# Changing an antibody against an NfeD-like protein

The target is an NfeD-like C-terminal domain-containing protein from Loigolactobacillus.

Target sequence: MNQSLDARLLGRHFIIDQTNEQGTISFFGIFYHFVANEPLKLGDEVVITAVTAEHLTVTKAESLLKF

Starting antibody Fv, numbered sequentially along each chain: VH: EVQLVQSGAEVKKPGASVKVSCKASGYTFTPSSMHWVRQAPGQGLEWIGYIIVGSGQTTYRRKFQGRVTMTADTSTSTVYMELSSLRSEDTAVYYCARRPEYDNSVTYFAYWGQGTLVTVSS VL: DVQVTQSPSSLSASVGDRVTITCRSSQSNQHEILKNYISWYLHKPGKAPQLLIYETSNRASGVPDRFSGSGSGTDFTLTISSLQPEDFATYYCQQWIFKTATFGQGTKVEIK

Backbone model:
């Protein structure tokens, strides 16, 4: 169960907006808490880079497109 | 139950502006993205850009930068796209489109408006 | 800028034929964690586009199982295992890369 969920979440993209600015995101009706290692602002596109039992970790997508 | 209903067809002269509306119903009109896509006669689908409802943040494809303005009115659950300095090649059917509300992934469009024909002719 | 090229631009086929449409992107994702998100749409004159496949291989709700998607890297495929009369349409692939959607030029499927 957790392995299947992790595989389905890693690499997903979303945009920071007012529905998720409190650190909550949904995929197919399931809600997750997420954290970032960097400041985020409205309009940022982020990618899920890690999944733990307690939260998702997101990174700005532009950080992953170039070295 | 999700419906995106667009405003009616428009006929415009070159140099004018057009403002197309897209009214959402059947879900909570939440501050998430709404996209616009057009199709000119004999052409394929062309993505124009999006607005993030709520914040008003926009992203436009480069060729439309400076001519397109997207806005939203949360009190009427309506998004607008305005295209200025119209040319004959802007004749197209314009669609609003968005992701499903149950999936925050931004990469695909499950709901589409019925389309609005904009004709630009002298 | 990302370019997305479909092949063929048009085809004619008979009811019951297997139809394959390919989509090739000028760019794949640059990082191993990033996924290539390709979606496929059916578009008929006078109608809104209809989502068929999302995330490369997932069928959208209500889409018949004769439609399937596959691919990786820069090359992706939509397959219709047994063409039906209602499948006359133009098909578009669409790639999402960083804040931008790009559609292929379309593939028109005509029945003989």
């Amino acid at each position: 169960m957790n392995q299947s969920l992790d595989a389905r979440l890693l690499g997903r993209h979303f945009i920071i907006d007012q529905t998720n600015e409190q650190g909550t995101i949904s995929f197919f009706g399931i809600f997750y808490h997420f954290v970032a290692n960097e400041p985020l602002k409205l309009g940022d596109e982020v990618v899920i880079t890690a999944v733990t039992a307690e939260h998702l970790t997101v990174t700005k997508a532009e950080s992953l497109l170039k070295f | 139950e999700v419906q995106l209903v667009q405003s009616g067809a428009e006929v415009k002269k070159p140099g004018a502006s057009v403002k197309v509306s897209c009214k959402a119903s059947g879900y909570t009109f939440t501050p998430s993205s709404m996209h616009w896509v057009r199709q000119a006669p004999g052409q394929g689908l062309e993505w124009i850009g999006y607005i993030i409802v709520g914040s008003g943040q926009t992203t436009y494809r480069r060729k439309f930068q400076g001519r397109v303005t997207m806005t939203a009115d949360t009190s009427t659950s309506t998004v607008y796209m305005e295209l200025s300095s119209l040319r004959s090649e802007d004749t197209a059917v314009y669609y609003c489109a968005r992701r499903p509300e149950y999936d925050n992934s931004v990469t695909y469009f499950a709901y589409w408006g019925q389309g609005t024909l904009v004709t630009v002719s002298s | 800028d990302v370019q997305v090229t479909q092949s063929p631009s048009s085809l004619s086929a008979s009811v019951g034929d297997r139809v394959t449409i390919t989509c090739r992107s000028s760019q794949s994702n640059q990082h191993e964690i990033l996924k290539n998100y390709i979606s496929w749409y059916l578009h008929k004159p006078g109608k809104a586009p209809q989502l068929l496949i999302y995330e490369t291989s997932n069928r959208a709700s209500g889409v018949p199982d004769r439609f399937s998607g596959s691919g990786s890297g820069t090359d992706f495929t939509l397959t219709i295992s047994s063409l039906q009369p209602e499948d006359f349409a133009t098909y578009y692939c669409q790639q999402w890369i960083f804040k931008t959607a790009t559609f292929g030029q379309g593939t028109k499927v005509e029945i003989k």

All structures and binding effects here are predictions, and experiments might show otherwise.

## Light W96->K

Is the antibody a worse binder after light W96->K? Yes, it is predicted to bind far worse. The tryptophan lies against target E45 and hydrogen-bonds to it. Lysine could pair with that acid, yet the mutant has no reliable bound structure, suggesting that charge cannot replace the broad ring. The starting design remains the incumbent, the best so far.

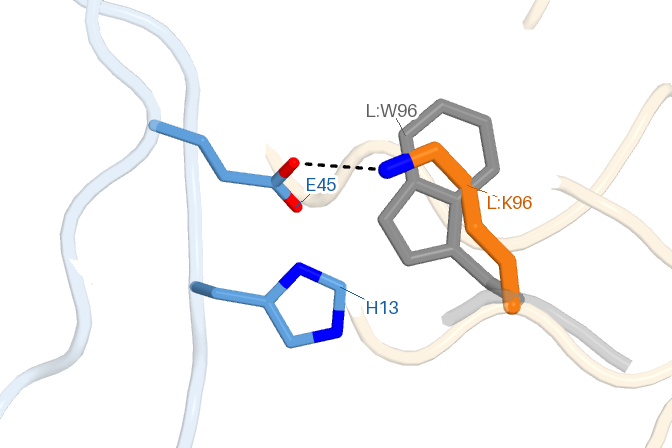
Light W96->K beside target H13 and E45, with the old side chain gray, the new orange and target residues blue. Only one of the repeated predictions is pictured each time, with dashes for its possible hydrogen bonds; some don't hold up in repeat predictions, and the text doesn't count them.

## Heavy Y50->W, heavy V106->Y, light E55->R

Suppose we swap in heavy Y50->W, heavy V106->Y and light E55->R: is that an upgrade? No, a predicted downgrade, with the new contacts uncertain. In the incumbent, heavy Y50 and V106 touch target I15, while light E55 forms a salt bridge with target R12. Charge repulsion or crowding by the larger rings could be responsible.

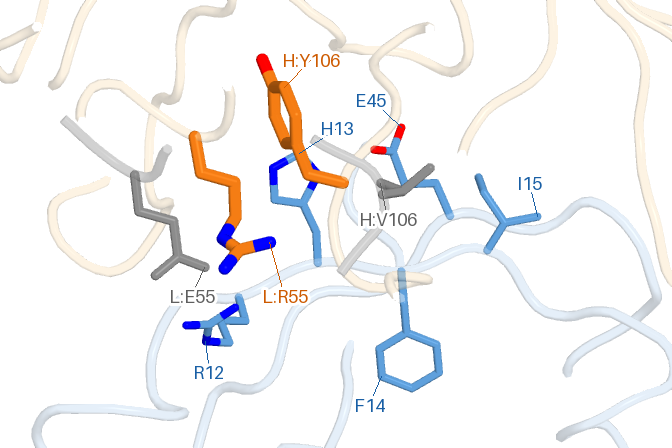
Heavy V106->Y and light E55->R near target R12, H13, F14 and I15.

## Heavy Y102->W

With heavy Y102->W, would binding get stronger? No, predicted binding stays about the same, so tyrosine stays. Either ring rests on target F28, and the backbone hydrogen bonds to target F28 and G29 persist. The extra ring surface apparently adds little.

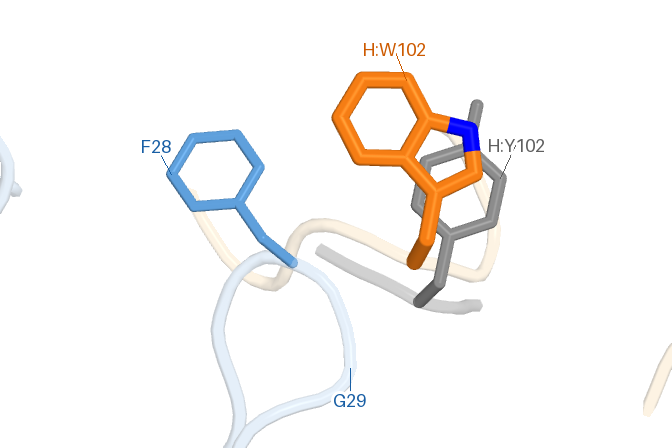
Heavy Y102->W beside target F28 and G29.

## Heavy S32->Y, S55->R, S105->D

Do heavy S32->Y, S55->R and S105->D improve binding, or are they a liability? They are a predicted liability. Originally, heavy S32 grazes target D17, heavy S55 meets target L42, and heavy S105 hydrogen-bonds to target R12. Aspartate might seem suited to that arginine, but without a dependable mutant structure the cause remains open.

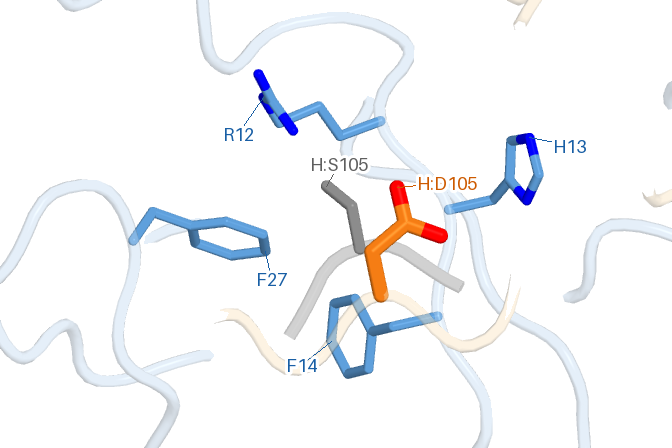
Heavy S105->D near target R12, H13, F14 and F27.

## Heavy D103->Y

Does heavy D103->Y make a worse binder than the incumbent? Yes, predicted binding is far worse. This CDR-H3 aspartate forms a salt bridge with target R12 and touches target F28. The mutant's placement is uncertain, but a bulky, neutral tyrosine probably suits this charged spot poorly.

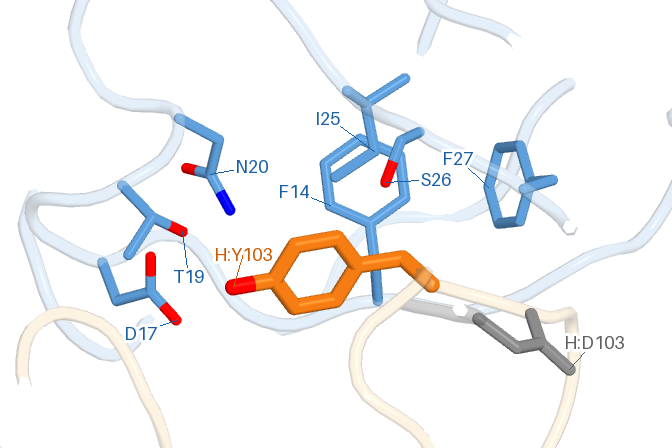
Heavy D103->Y overlaid on the earlier design's pose, with target F14, I25, S26 and F27.

## Heavy S33->I

Would swapping in heavy S33->I be an upgrade? Yes, a predicted upgrade, and this mutant becomes the incumbent. The CDR-H1 serine has no consistent partner, whereas isoleucine joins heavy Y50, I52 and V106 around target I15. Burying that hydrophobic side chain more fully plausibly explains the gain, though contacts also shift elsewhere.

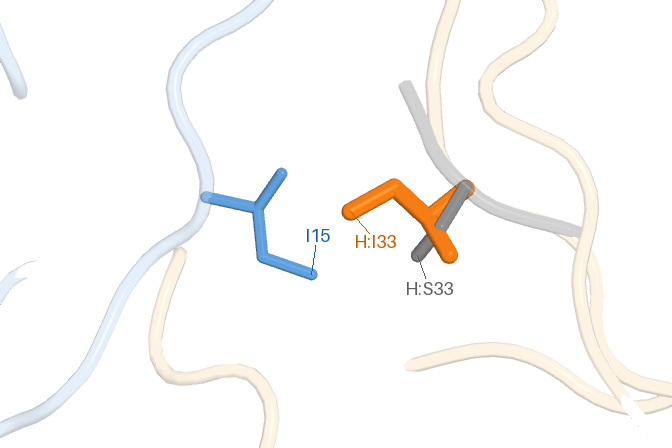
Heavy S33->I beside target I15.

## Heavy S105->F, light I33->L, light E55->D

If the antibody carries heavy S105->F, light I33->L and light E55->D, does binding strengthen? No, it is predicted to weaken. The phenylalanine reaches target R12, F27 and F28, but heavy Y102 and D103 lose their packing against target F28, and heavy D103 loses its salt bridge. Light D55 still pairs with target R12, while light L33 keeps target T49 and loses L10 and G11. The new ring may displace its neighbours, although its effect is not isolated.

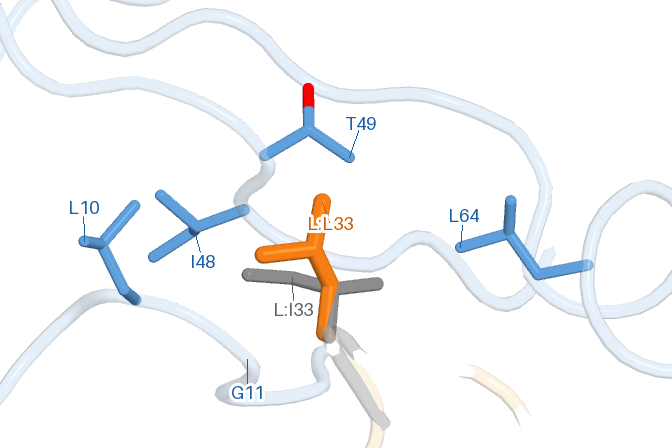
Light I33->L near target L10, G11 and T49.

## Heavy G54->Q, heavy S105->I, light K99->Y

Do heavy G54->Q, heavy S105->I and light K99->Y help or hinder? Neither: the modelled effect is about neutral, and the incumbent stays. Glutamine meets target Q18, isoleucine meets target F27, and tyrosine hydrogen-bonds to target E62 while giving up lysine's bond to target G43. Heavy R99 gains a salt bridge with target D17 as heavy D103 loses its own with target R12, so gains and losses may cancel.

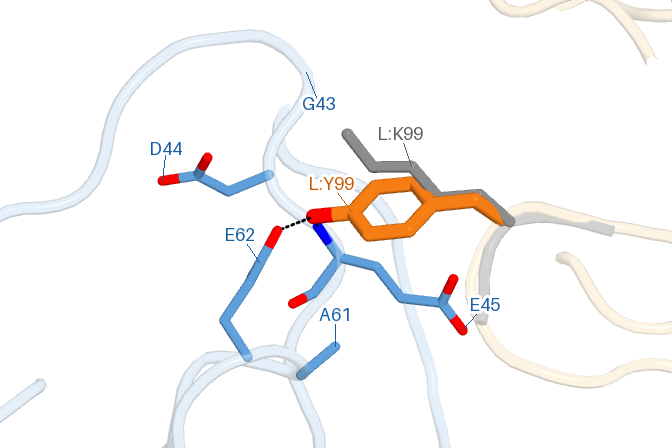
Light K99->Y among target G43, D44, E45 and E62.

## Heavy I52->N

Is binding worse after heavy I52->N? Yes, it is predicted to be worse. This CDR-H2 position trades hydrophobic contact with target I15 for a hydrogen bond to the backbone of target I16. The bond probably fails to repay the lost packing and the cost of stripping water from asparagine.

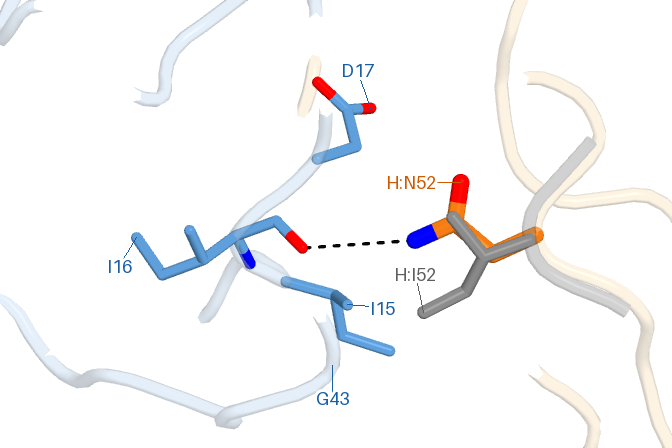
Heavy I52->N near target I15, I16, D17 and G43.

## Heavy V106->Y, light W96->D, light K99->G

Suppose we introduce heavy V106->Y, light W96->D and light K99->G: is that an upgrade? No, a large predicted downgrade, with no trustworthy bound structure. In the incumbent, heavy V106 lies along the target H13–I15 strand, and light W96 and K99 hold target E45. Aspartate may repel that glutamate, glycine may loosen the loop, and tyrosine may crowd the strand.

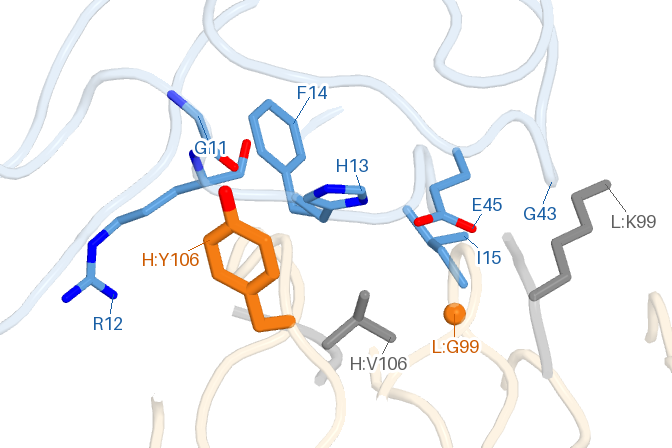
Heavy V106->Y and light K99->G overlaid on the earlier design's pose, with target H13, I15, G43 and E45.

## Heavy S55->M, D103->Y, V106->T

Would heavy S55->M, D103->Y and V106->T strengthen binding? No, predicted binding weakens sharply. Methionine reaches target D17, Q18 and L42, but tyrosine forfeits the salt bridge to target R12. Threonine touches only target I15, losing valine's backbone pairing with target H13, and heavy N104 loses hydrogen bonds to target S26. CDR-H3 seems to loosen, consistent with the result for heavy D103->Y alone.

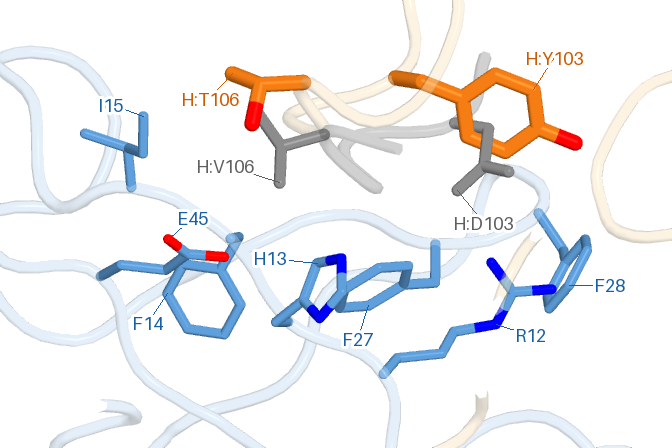
Heavy V106->T and D103->Y with target R12, H13, I15 and F28.

## Light H31->N, I33->F, F98->I

Are light H31->N, I33->F and F98->I a benefit or a liability? They improve predicted binding, and all enter the incumbent. Asparagine still touches target L64. Phenylalanine keeps target T49 but loses L10 and G11, while isoleucine keeps target A61, E62 and L65 but loses E45. These sparser contacts do not explain the gain.

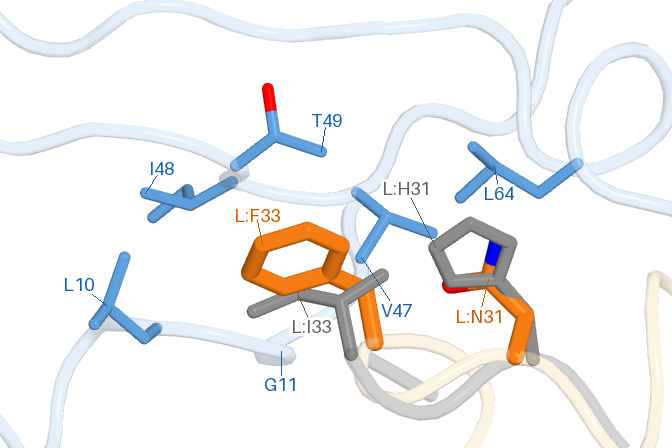
Light I33->F and H31->N near target L10, G11, T49 and L64.

## Heavy P31->S, light Y37->I, light I98->Y

Does the antibody bind worse after heavy P31->S, light Y37->I and light I98->Y? No, it is predicted to bind better and becomes the incumbent. Serine keeps target T19 but loses D17, and isoleucine only brushes target G11 and H13, without the old hydrogen bond. Light Y98 restores contact with target E45 while retaining A61, E62 and L65. Its polar-tipped ring may suit this mixed acidic and hydrophobic patch, but credit belongs to the whole set.

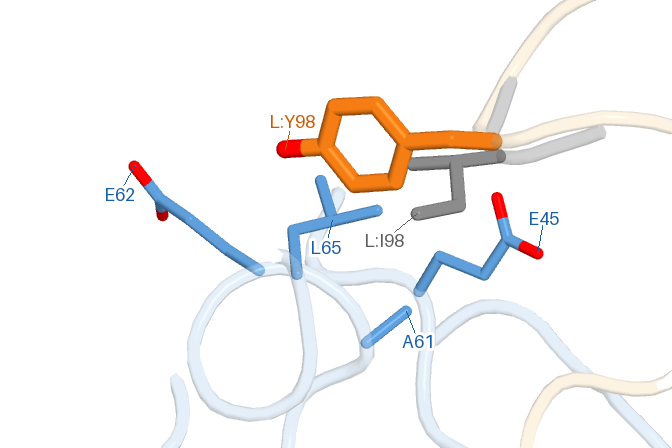
Light I98->Y beside target E45, A61, E62 and L65.

## Heavy Q57->H

Would heavy Q57->H be an upgrade? No, the prediction is more of a wash, and glutamine stays. It touches target L42 and hydrogen-bonds to its backbone, whereas histidine leans on target G43. The two arrangements appear roughly interchangeable.

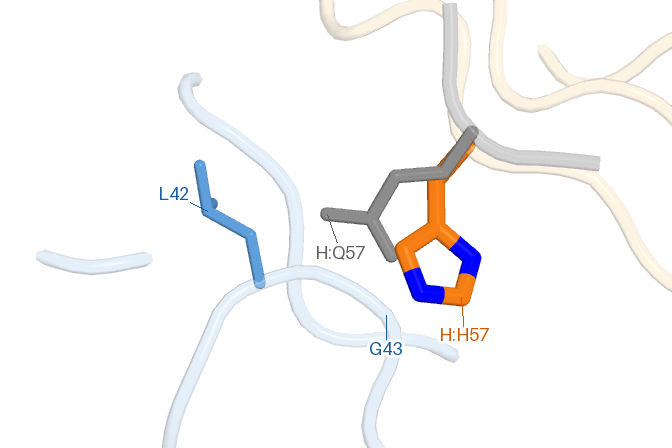
Heavy Q57->H beside target L42 and G43.

## Heavy G54->R, light N31->H, light L34->M

With heavy G54->R, light N31->H and light L34->M, would binding get stronger? No, it is expected to weaken. Arginine and histidine touch target Q18 and L64 respectively, but lose their predecessors' hydrogen bonds to those residues. Methionine extends beyond target L64 and L65 to H13, V47 and A61. The wider contact may not make up for the lost bonds.

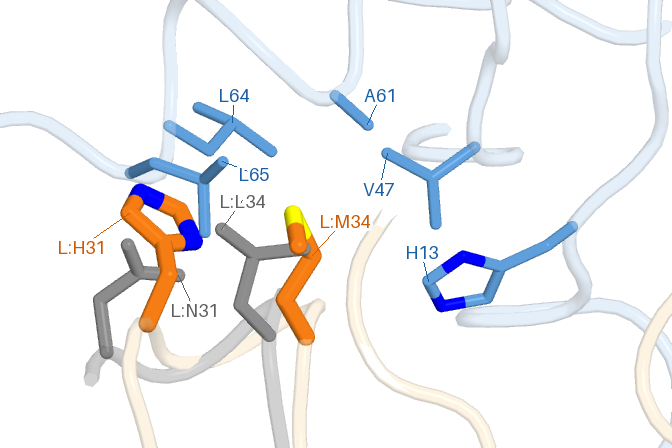
Light L34->M and N31->H with target H13, V47, A61, L64 and L65.

## What this target wants

The best design carries heavy P31->S and S33->I with light H31->N, I33->F, Y37->I and F98->Y, and is predicted to bind far better than the start.

Final sequence: VH: EVQLVQSGAEVKKPGASVKVSCKASGYTFTSSIMHWVRQAPGQGLEWIGYIIVGSGQTTYRRKFQGRVTMTADTSTSTVYMELSSLRSEDTAVYYCARRPEYDNSVTYFAYWGQGTLVTVSS VL: DVQVTQSPSSLSASVGDRVTITCRSSQSNQNEFLKNIISWYLHKPGKAPQLLIYETSNRASGVPDRFSGSGSGTDFTLTISSLQPEDFATYYCQQWIYKTATFGQGTKVEIK

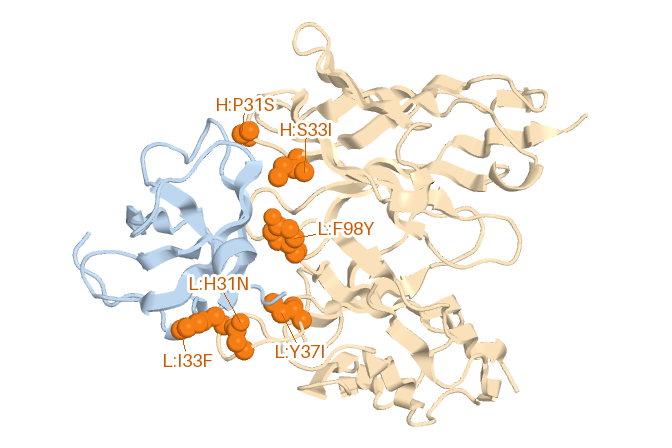
The final complex, with the target pale blue, the antibody pale orange and side chains that differ from the start as orange spheres.

The predictions favor a hydrophobic cluster around target I15, built from heavy I33, Y50, I52 and V106, and acids at heavy 103 and light 55 facing target R12. CDR-H3 also needs to follow the target's strands, with heavy V106 hydrogen-bonding to target H13 and heavy N104 to target S26. Either tyrosine or tryptophan at heavy 102 can cover target F28.

On the light chain, they favor W96 against target E45, with light K99 alongside. Light N31, F33 and Y98 appear to suit the surface around target T49 and A61–L65, though they are tested only in combinations.

They argue against asparagine at heavy 52, tyrosine at heavy 103 and lysine at light 96. Less directly, they discourage tyrosine or threonine at heavy 106 and a positive charge at light 55.